Engineer: The surface this binder covers is mostly loops, with a mix of aromatic and acidic side chains. It belongs to a flavodoxin domain-containing protein from a Candidatus Dojkabacteria bacterium, possibly just one domain of that protein.

The target sequence is MKKVLITYASLTGNTQFIATEIYDELVKNSDWDIIIKPINEFADAKELGKFDYIIIGASTWGDGDVAPGTEDIFEYIFNSDTDLSKTYLSYFGLGDKKYNEYNTAIVYIEEKITKNLDGKRIGKILQIDGYPNSENINIAVNWASENIELFNKKNT

The starting design, an 86-residue minibinder, is GEEEAQRILKRLAAELERLAKETGSPEVIRLAEQLGDVVRRSKDRRNKADRAAVKELVRQLLKLVKNNPEVANTVIQIYIVFIGVQ

The two are predicted to dock like this:
Amino acid sequence: MKKVLITYASLTGNTQFIATEIYDELVKNSDWDIIIKPINEFADAKELGKFDYIIIGASTWGDGDVAPGTEDIFEYIFNSDTDLSKTYLSYFGLGDKKYNEYNTAIVYIEEKITKNLDGKRIGKILQIDGYPNSENINIAVNWASENIELFNKKNT
Amino acid sequence: GEEEAQRILKRLAAELERLAKETGSPEVIRLAEQLGDVVRRSKDRRNKADRAAVKELVRQLLKLVKNNPEVANTVIQIYIVFIGVQ
């Protein structure tokens, strides 16, 4: 049975809310072993390599930064010897188009996981503009459903 | 505007310093005072040096107070008002 992780870096709950909506949709429509867990609850970065597919979300803060307080966990993960070469990942971010560094945190996270840990991205990096209203939730859920189908086809 | 943000930041800085004293941690108290000093002296939240100082002080404080929600939330609110969130 394939193992799926939905994870997030969320300080004010918006990214967690989107991740939870994705989780609820995917669990309802599949028999896969799907868990949802915040990224800071992983004590060992090697636990990430136990998943066949990961959906990871983060919002962009300040001048294009990861959320304050999450800097050290991401640096730990990126500099770990974790091997994600057999793991597929999809990435979503929350941001605000009025900022020059729109959704740059999730792009940076994708770059580091791909470059440093050999993760394999499925689909486009989803860049959500604004809060988790009904339209943004539908965008995220549809995006996640499409990506997990692509992952499933790669493993048939 | 900038005047309203400065009023909010002054209130948040005073609250942070009060909460920091309640922790009894000399390092939390020192960092809270330093953050309050930057916030009170800054004339323009777009100032590059002031933004860098706020980001670094917030990072250090959150490492120390991650298990203290009152202090952590106050630090985060200063970040939101001074730096912003997307």

How do they fit together?

Analyst: The structures and the effect of every edit are computer predictions, not measurements. The binder's third helix sets Arg51, Lys55, Arg59 and Lys63 against the target's acidic Asp63, Asp65, Glu71 and Asp72. Its fourth helix lays Ile76, Tyr79 and Ile80 on the target's Trp61. Its tail, Gly84 to Gln86, runs along target residues 60 to 62 and ends at the loop spanning Gly95 to Asn103. Each variant is compared with the parent, meaning the best design so far.

Engineer: Take G84I. The binder's Gly84 forms a backbone hydrogen bond with the target's Gly62. What does isoleucine do there?

Analyst: It underperforms in silico, and no reliable bound arrangement emerges. Glycine can adopt backbone angles that a branched residue cannot, so the tail may need that freedom, or simply the space. Gly84 stays.

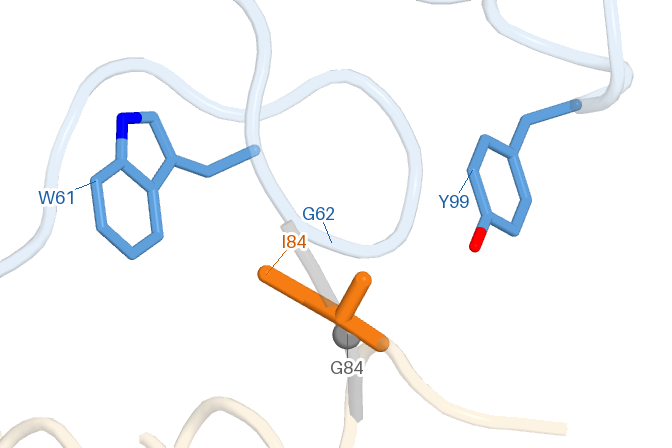
G84I beside the target's Trp61, Gly62 and Tyr99, with the old side chain in gray, the new one in orange and target residues in blue. Here and below, any dashes link polar atoms that lie close in one sampled model; the text follows the consensus of the predictions, so the two can differ.

Engineer: What about L62F? Leu62, in the binder's third helix, rests on the target's Pro68 and Gly69.

Analyst: The variant is about level with the parent in silico. Phenylalanine keeps Gly69 and trades Pro68 for the target's Leu11, while the binder's Ile76 picks up Pro68. The patch seems to accommodate either hydrophobic residue by redistributing contacts. The parent keeps leucine.

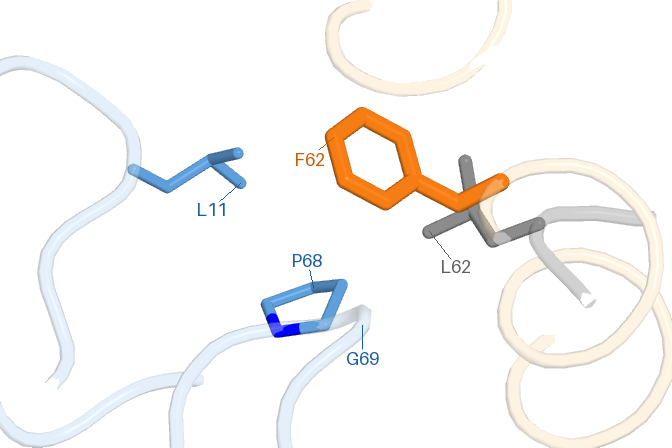
L62F with the target's Leu11, Pro68 and Gly69.

Engineer: The next variant combines Q6R, E70K and I83L. The binder's Gln6, in the first helix, and Glu70, in the fourth, have no lasting contact with the target. Ile83, also in the fourth, sits against the target's Gly62.

Analyst: Together they outperform the parent in silico, and all three carry forward. Arg6 and Lys70 make no lasting contact either, and Leu83 only grazes Gly62. Elsewhere, the binder's Lys55 now packs against the target's Asp65 and its Gln86 against Tyr102, while Ile76 loses Trp61. Added positive charge may suit this acidic surface, or leucine may let the tail settle differently, but no single edit can take the credit.

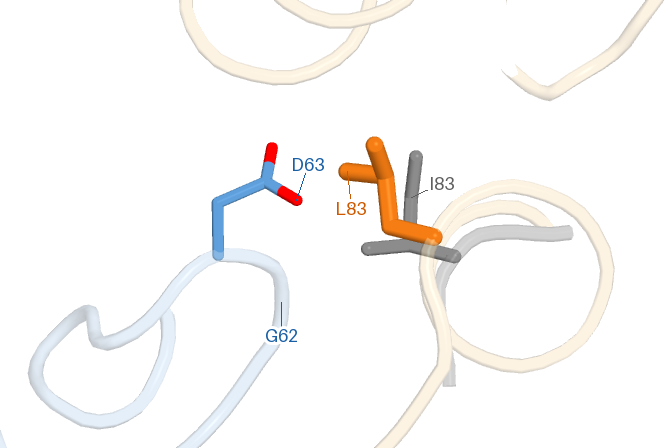
I83L with the target's Gly62 and Asp63.

Engineer: Then Q86M. The binder's terminal Gln86 touches the target's Thr60, Gly95, Asp96, Tyr99 and Tyr102. It pairs backbones with Thr60 and hydrogen-bonds to the backbone of Asp96, Glu101 and Asn103.

Analyst: Methionine underperforms in silico by a wide margin, leaving no dependable model of the complex. It is similar in length to glutamine but lacks the amide, which both donates and accepts hydrogen bonds. That suggests filling the space is not enough when the target's backbone needs polar partners. Gln86 is retained.

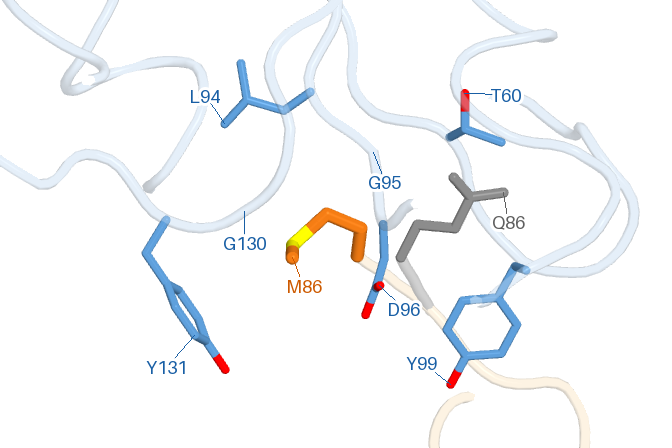
Q86M among target residues including Thr60, Gly95, Asp96 and Tyr99.

Engineer: How about L83F, where the binder's leucine just brushes the target's Gly62?

Analyst: This one underperforms in silico. Phenylalanine does pack against Gly62, and the binder's Tyr79 gains a hydrogen bond to that residue's backbone. But Gly84 loses its own bond to Gly62, and Lys55 stops packing against the target's Asp63 and Asp65. The ring probably improves its own contact by displacing its neighbours, so leucine stays.

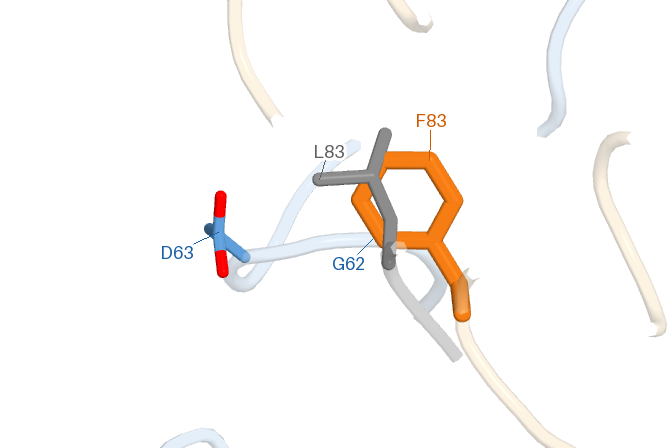
L83F next to the target's Gly62 and Asp63.

Engineer: R46K changes a binder loop residue that has no consistent contact with the target. What happens?

Analyst: In silico, it outperforms the parent and is adopted. Lysine has no consistent contact either, and the charge is unchanged, so the contacts don't explain the gain.

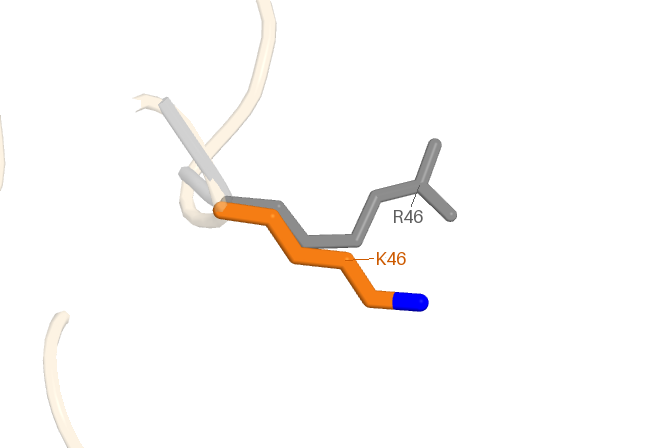
R46K, with no target residue close enough to be drawn.

Engineer: Now V85K. Val85, in the binder's tail, leans on the target's Trp61, and its backbone hydrogen-bonds to Tyr99.

Analyst: The variant outperforms in silico and becomes the parent. Lysine preserves both interactions and also reaches the target's Thr12. Its long hydrocarbon stem can plausibly cover the tryptophan as valine does while extending farther. No salt bridge appears, so reach may matter more than charge.

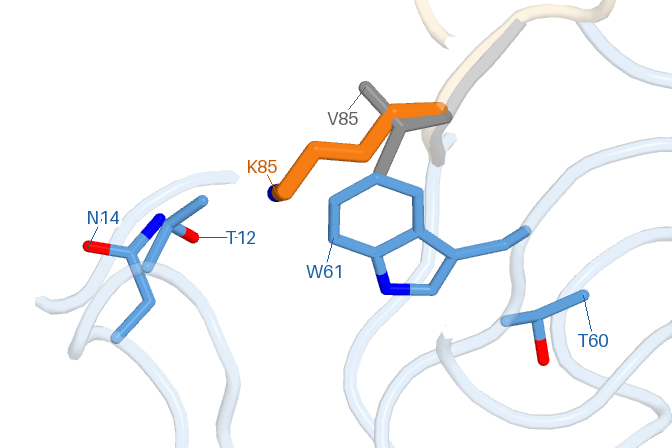
V85K with the target's Thr12, Asn14, Thr60 and Trp61.

Engineer: And T23S? Thr23 is in the binder's first helix, without a stable target contact.

Analyst: It makes no appreciable difference in silico. Serine doesn't engage the target either, and the missing methyl group appears unimportant. Threonine remains.

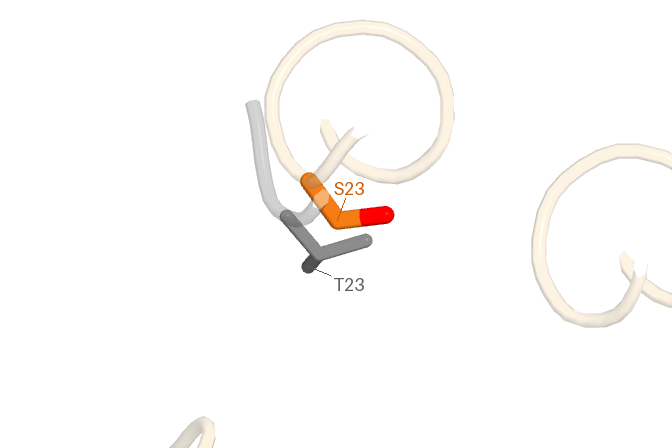
T23S, with no target residue near enough to show.

Engineer: D37S replaces an aspartate in the binder's second helix, also without a stable target contact.

Analyst: Parent and variant perform about equally in silico, so Asp37 stays. Serine gains no contact. Since this edit removes a negative charge, making the binder more positive is evidently not an automatic benefit.

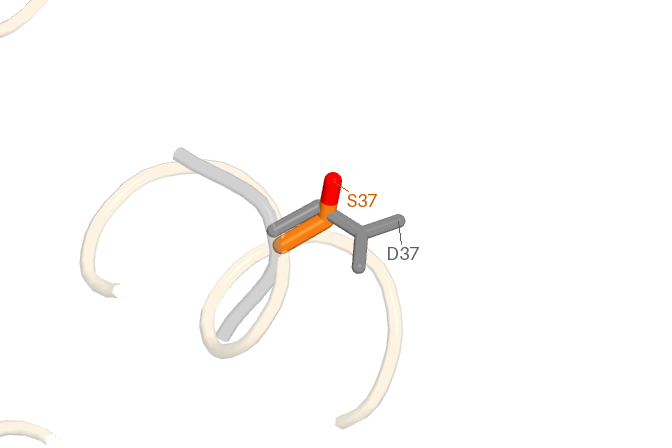
D37S, with no target residue within drawing range.

Engineer: Consider R59I, L62E and Y79E together. The binder's Arg59 lies against the target's Glu71 and forms a salt bridge with Asp72. Leu62 covers Pro68 and Gly69, and Tyr79 contacts Trp61, Gly62 and Pro68.

Analyst: The combination severely underperforms in silico, with no trustworthy placement of the binder, and is dropped. It removes a salt-bridging residue and puts two carboxylates on a largely nonpolar patch bordered by acids. Any of those changes could hurt, and this variant cannot separate them.

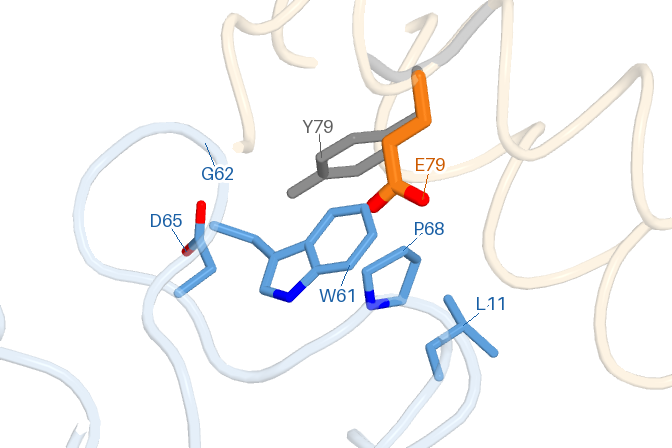
Y79E in the variant laid onto the parent's pose, with the target's Leu11, Trp61, Gly62, Asp65 and Pro68.

Engineer: What does L83Y do to the binder's light touch between Leu83 and the target's Gly62?

Analyst: Tyrosine underperforms heavily in silico and is not kept. The prediction settles on no convincing complex, so there are no contacts to inspect. Taken with phenylalanine, it suggests an aromatic ring is too bulky here.

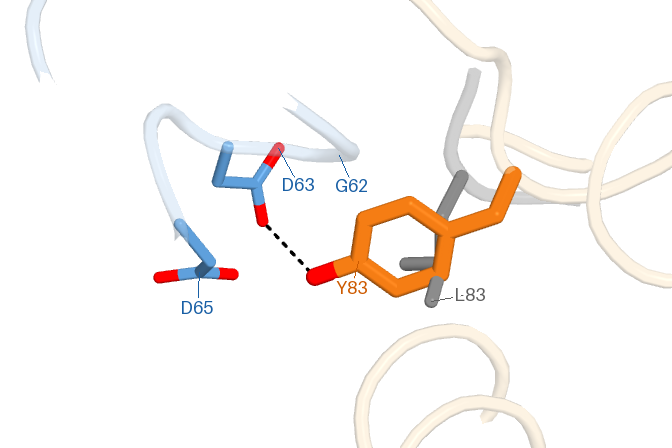
L83Y near the target's Gly62, Asp63 and Asp65.

Engineer: And L83T, a smaller residue in place of that same leucine skimming Gly62?

Analyst: It also falls far short, underperforming the parent in silico. Threonine packs against Gly62, and the binder's Lys55 loses its packing on the target's Asp65, a small shift that doesn't fully explain the drop. Threonine is more polar and less suited to a helix, so perhaps this position needs a medium-sized aliphatic residue to hold the helix end in shape. Leu83 stays.

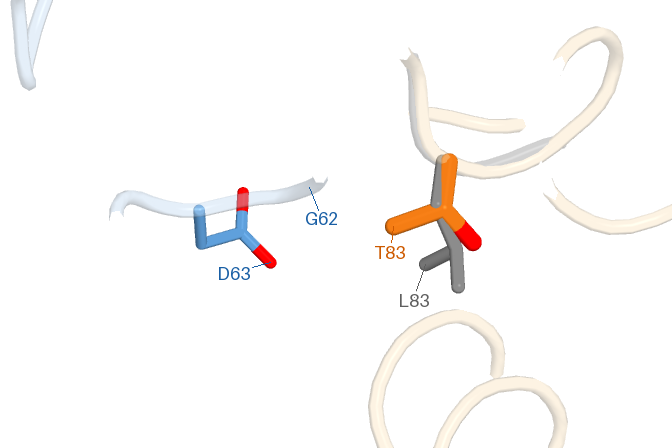
L83T with the target's Gly62 and Asp63.

Engineer: Next is Q86R. The binder's glutamine lies between the target's Thr60 and the Gly95 loop, bonding to the backbone of Asp96, Glu101 and Asn103.

Analyst: In silico, arginine underperforms by a large amount. It gains a salt bridge with the target's Glu101, contacts with Gly62 and a backbone pairing with Asp96. However, glutamine's three bonds to the loop backbone are gone, as is the packing on Gly95, Asp96 and Tyr102. The binder's Lys85 also swaps packing on Thr12 for a hydrogen bond and loses its bond to Tyr99. The salt bridge apparently cannot replace the amide's network, and the parent stands.

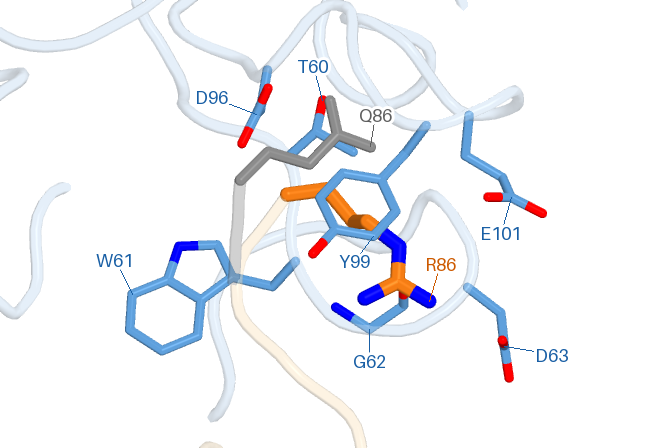
Q86R with target residues including Thr60, Gly62, Asp96, Tyr99 and Glu101.

Engineer: Y79D comes on its own. Tyr79, in the binder's fourth helix, spans the target's Trp61, Gly62 and Pro68.

Analyst: Aspartate underperforms drastically in silico, yielding no credible binding mode, so tyrosine remains. A short, charged side chain probably cannot cover tryptophan and proline as a ring does, and the target's nearby Asp65 may repel it. Y79E could therefore account for the earlier triple variant's result, though that doesn't clear its other two edits.

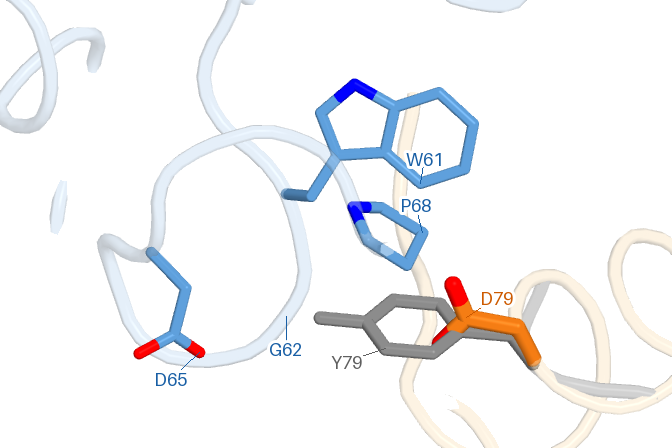
Y79D in the variant laid onto the parent's pose, with the target's Trp61, Gly62, Asp65 and Pro68.

Engineer: What about Q86K, replacing the binder's glutamine and its bonds to the backbone of the target's Asp96, Glu101 and Asn103?

Analyst: Lysine greatly underperforms in silico and is set aside. It forms salt bridges with the target's Asp63 and Glu101, but gives up the same loop contacts as arginine, and Lys85 shifts in the same way. Methionine, arginine and lysine all lack the amide, which is the likeliest common explanation.

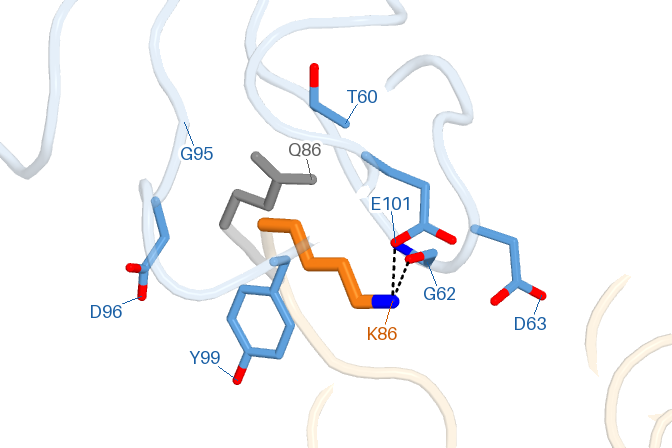
Q86K with target residues including Thr60, Asp63, Asp96, Tyr99 and Glu101.

Engineer: Which design comes out best overall?

Analyst: The one carrying Q6R, R46K, E70K, I83L and V85K. It far outperforms the start in silico and has a confidently predicted interface, though whether it really binds is unknown.

Its sequence is GEEEARRILKRLAAELERLAKETGSPEVIRLAEQLGDVVRRSKDRKNKADRAAVKELVRQLLKLVKNNPKVANTVIQIYIVFLGKQ

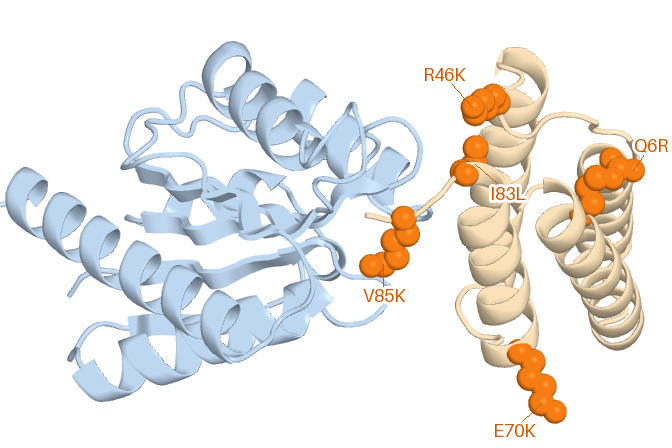
The final complex, with the target in pale blue, the binder in pale orange and side chains that differ from the start as orange spheres.

Engineer: So what does this target want from a binder?

Analyst: The predictions favor a closely fitted tail: glycine at 84 to pair with the target's Gly62, lysine at 85 to reach across Trp61 to Thr12, and glutamine at 86 to bond with the loop backbone. They favor Tyr79 on the target's Trp61 and Pro68, with leucine or phenylalanine at 62 and a medium aliphatic residue such as leucine at 83. The best design also keeps Ile76 and Ile80 on Trp61, and Arg51, Lys55, Arg59 and Lys63 facing the target's acids, although none of these is varied alone.

They disfavor an acid at 79, aromatics or threonine at 83, isoleucine at 84, and methionine or a basic residue at 86. On this surface, a new contact or salt bridge is predicted to be a poor trade when it costs the tail's existing hydrogen bonds to the target's backbone.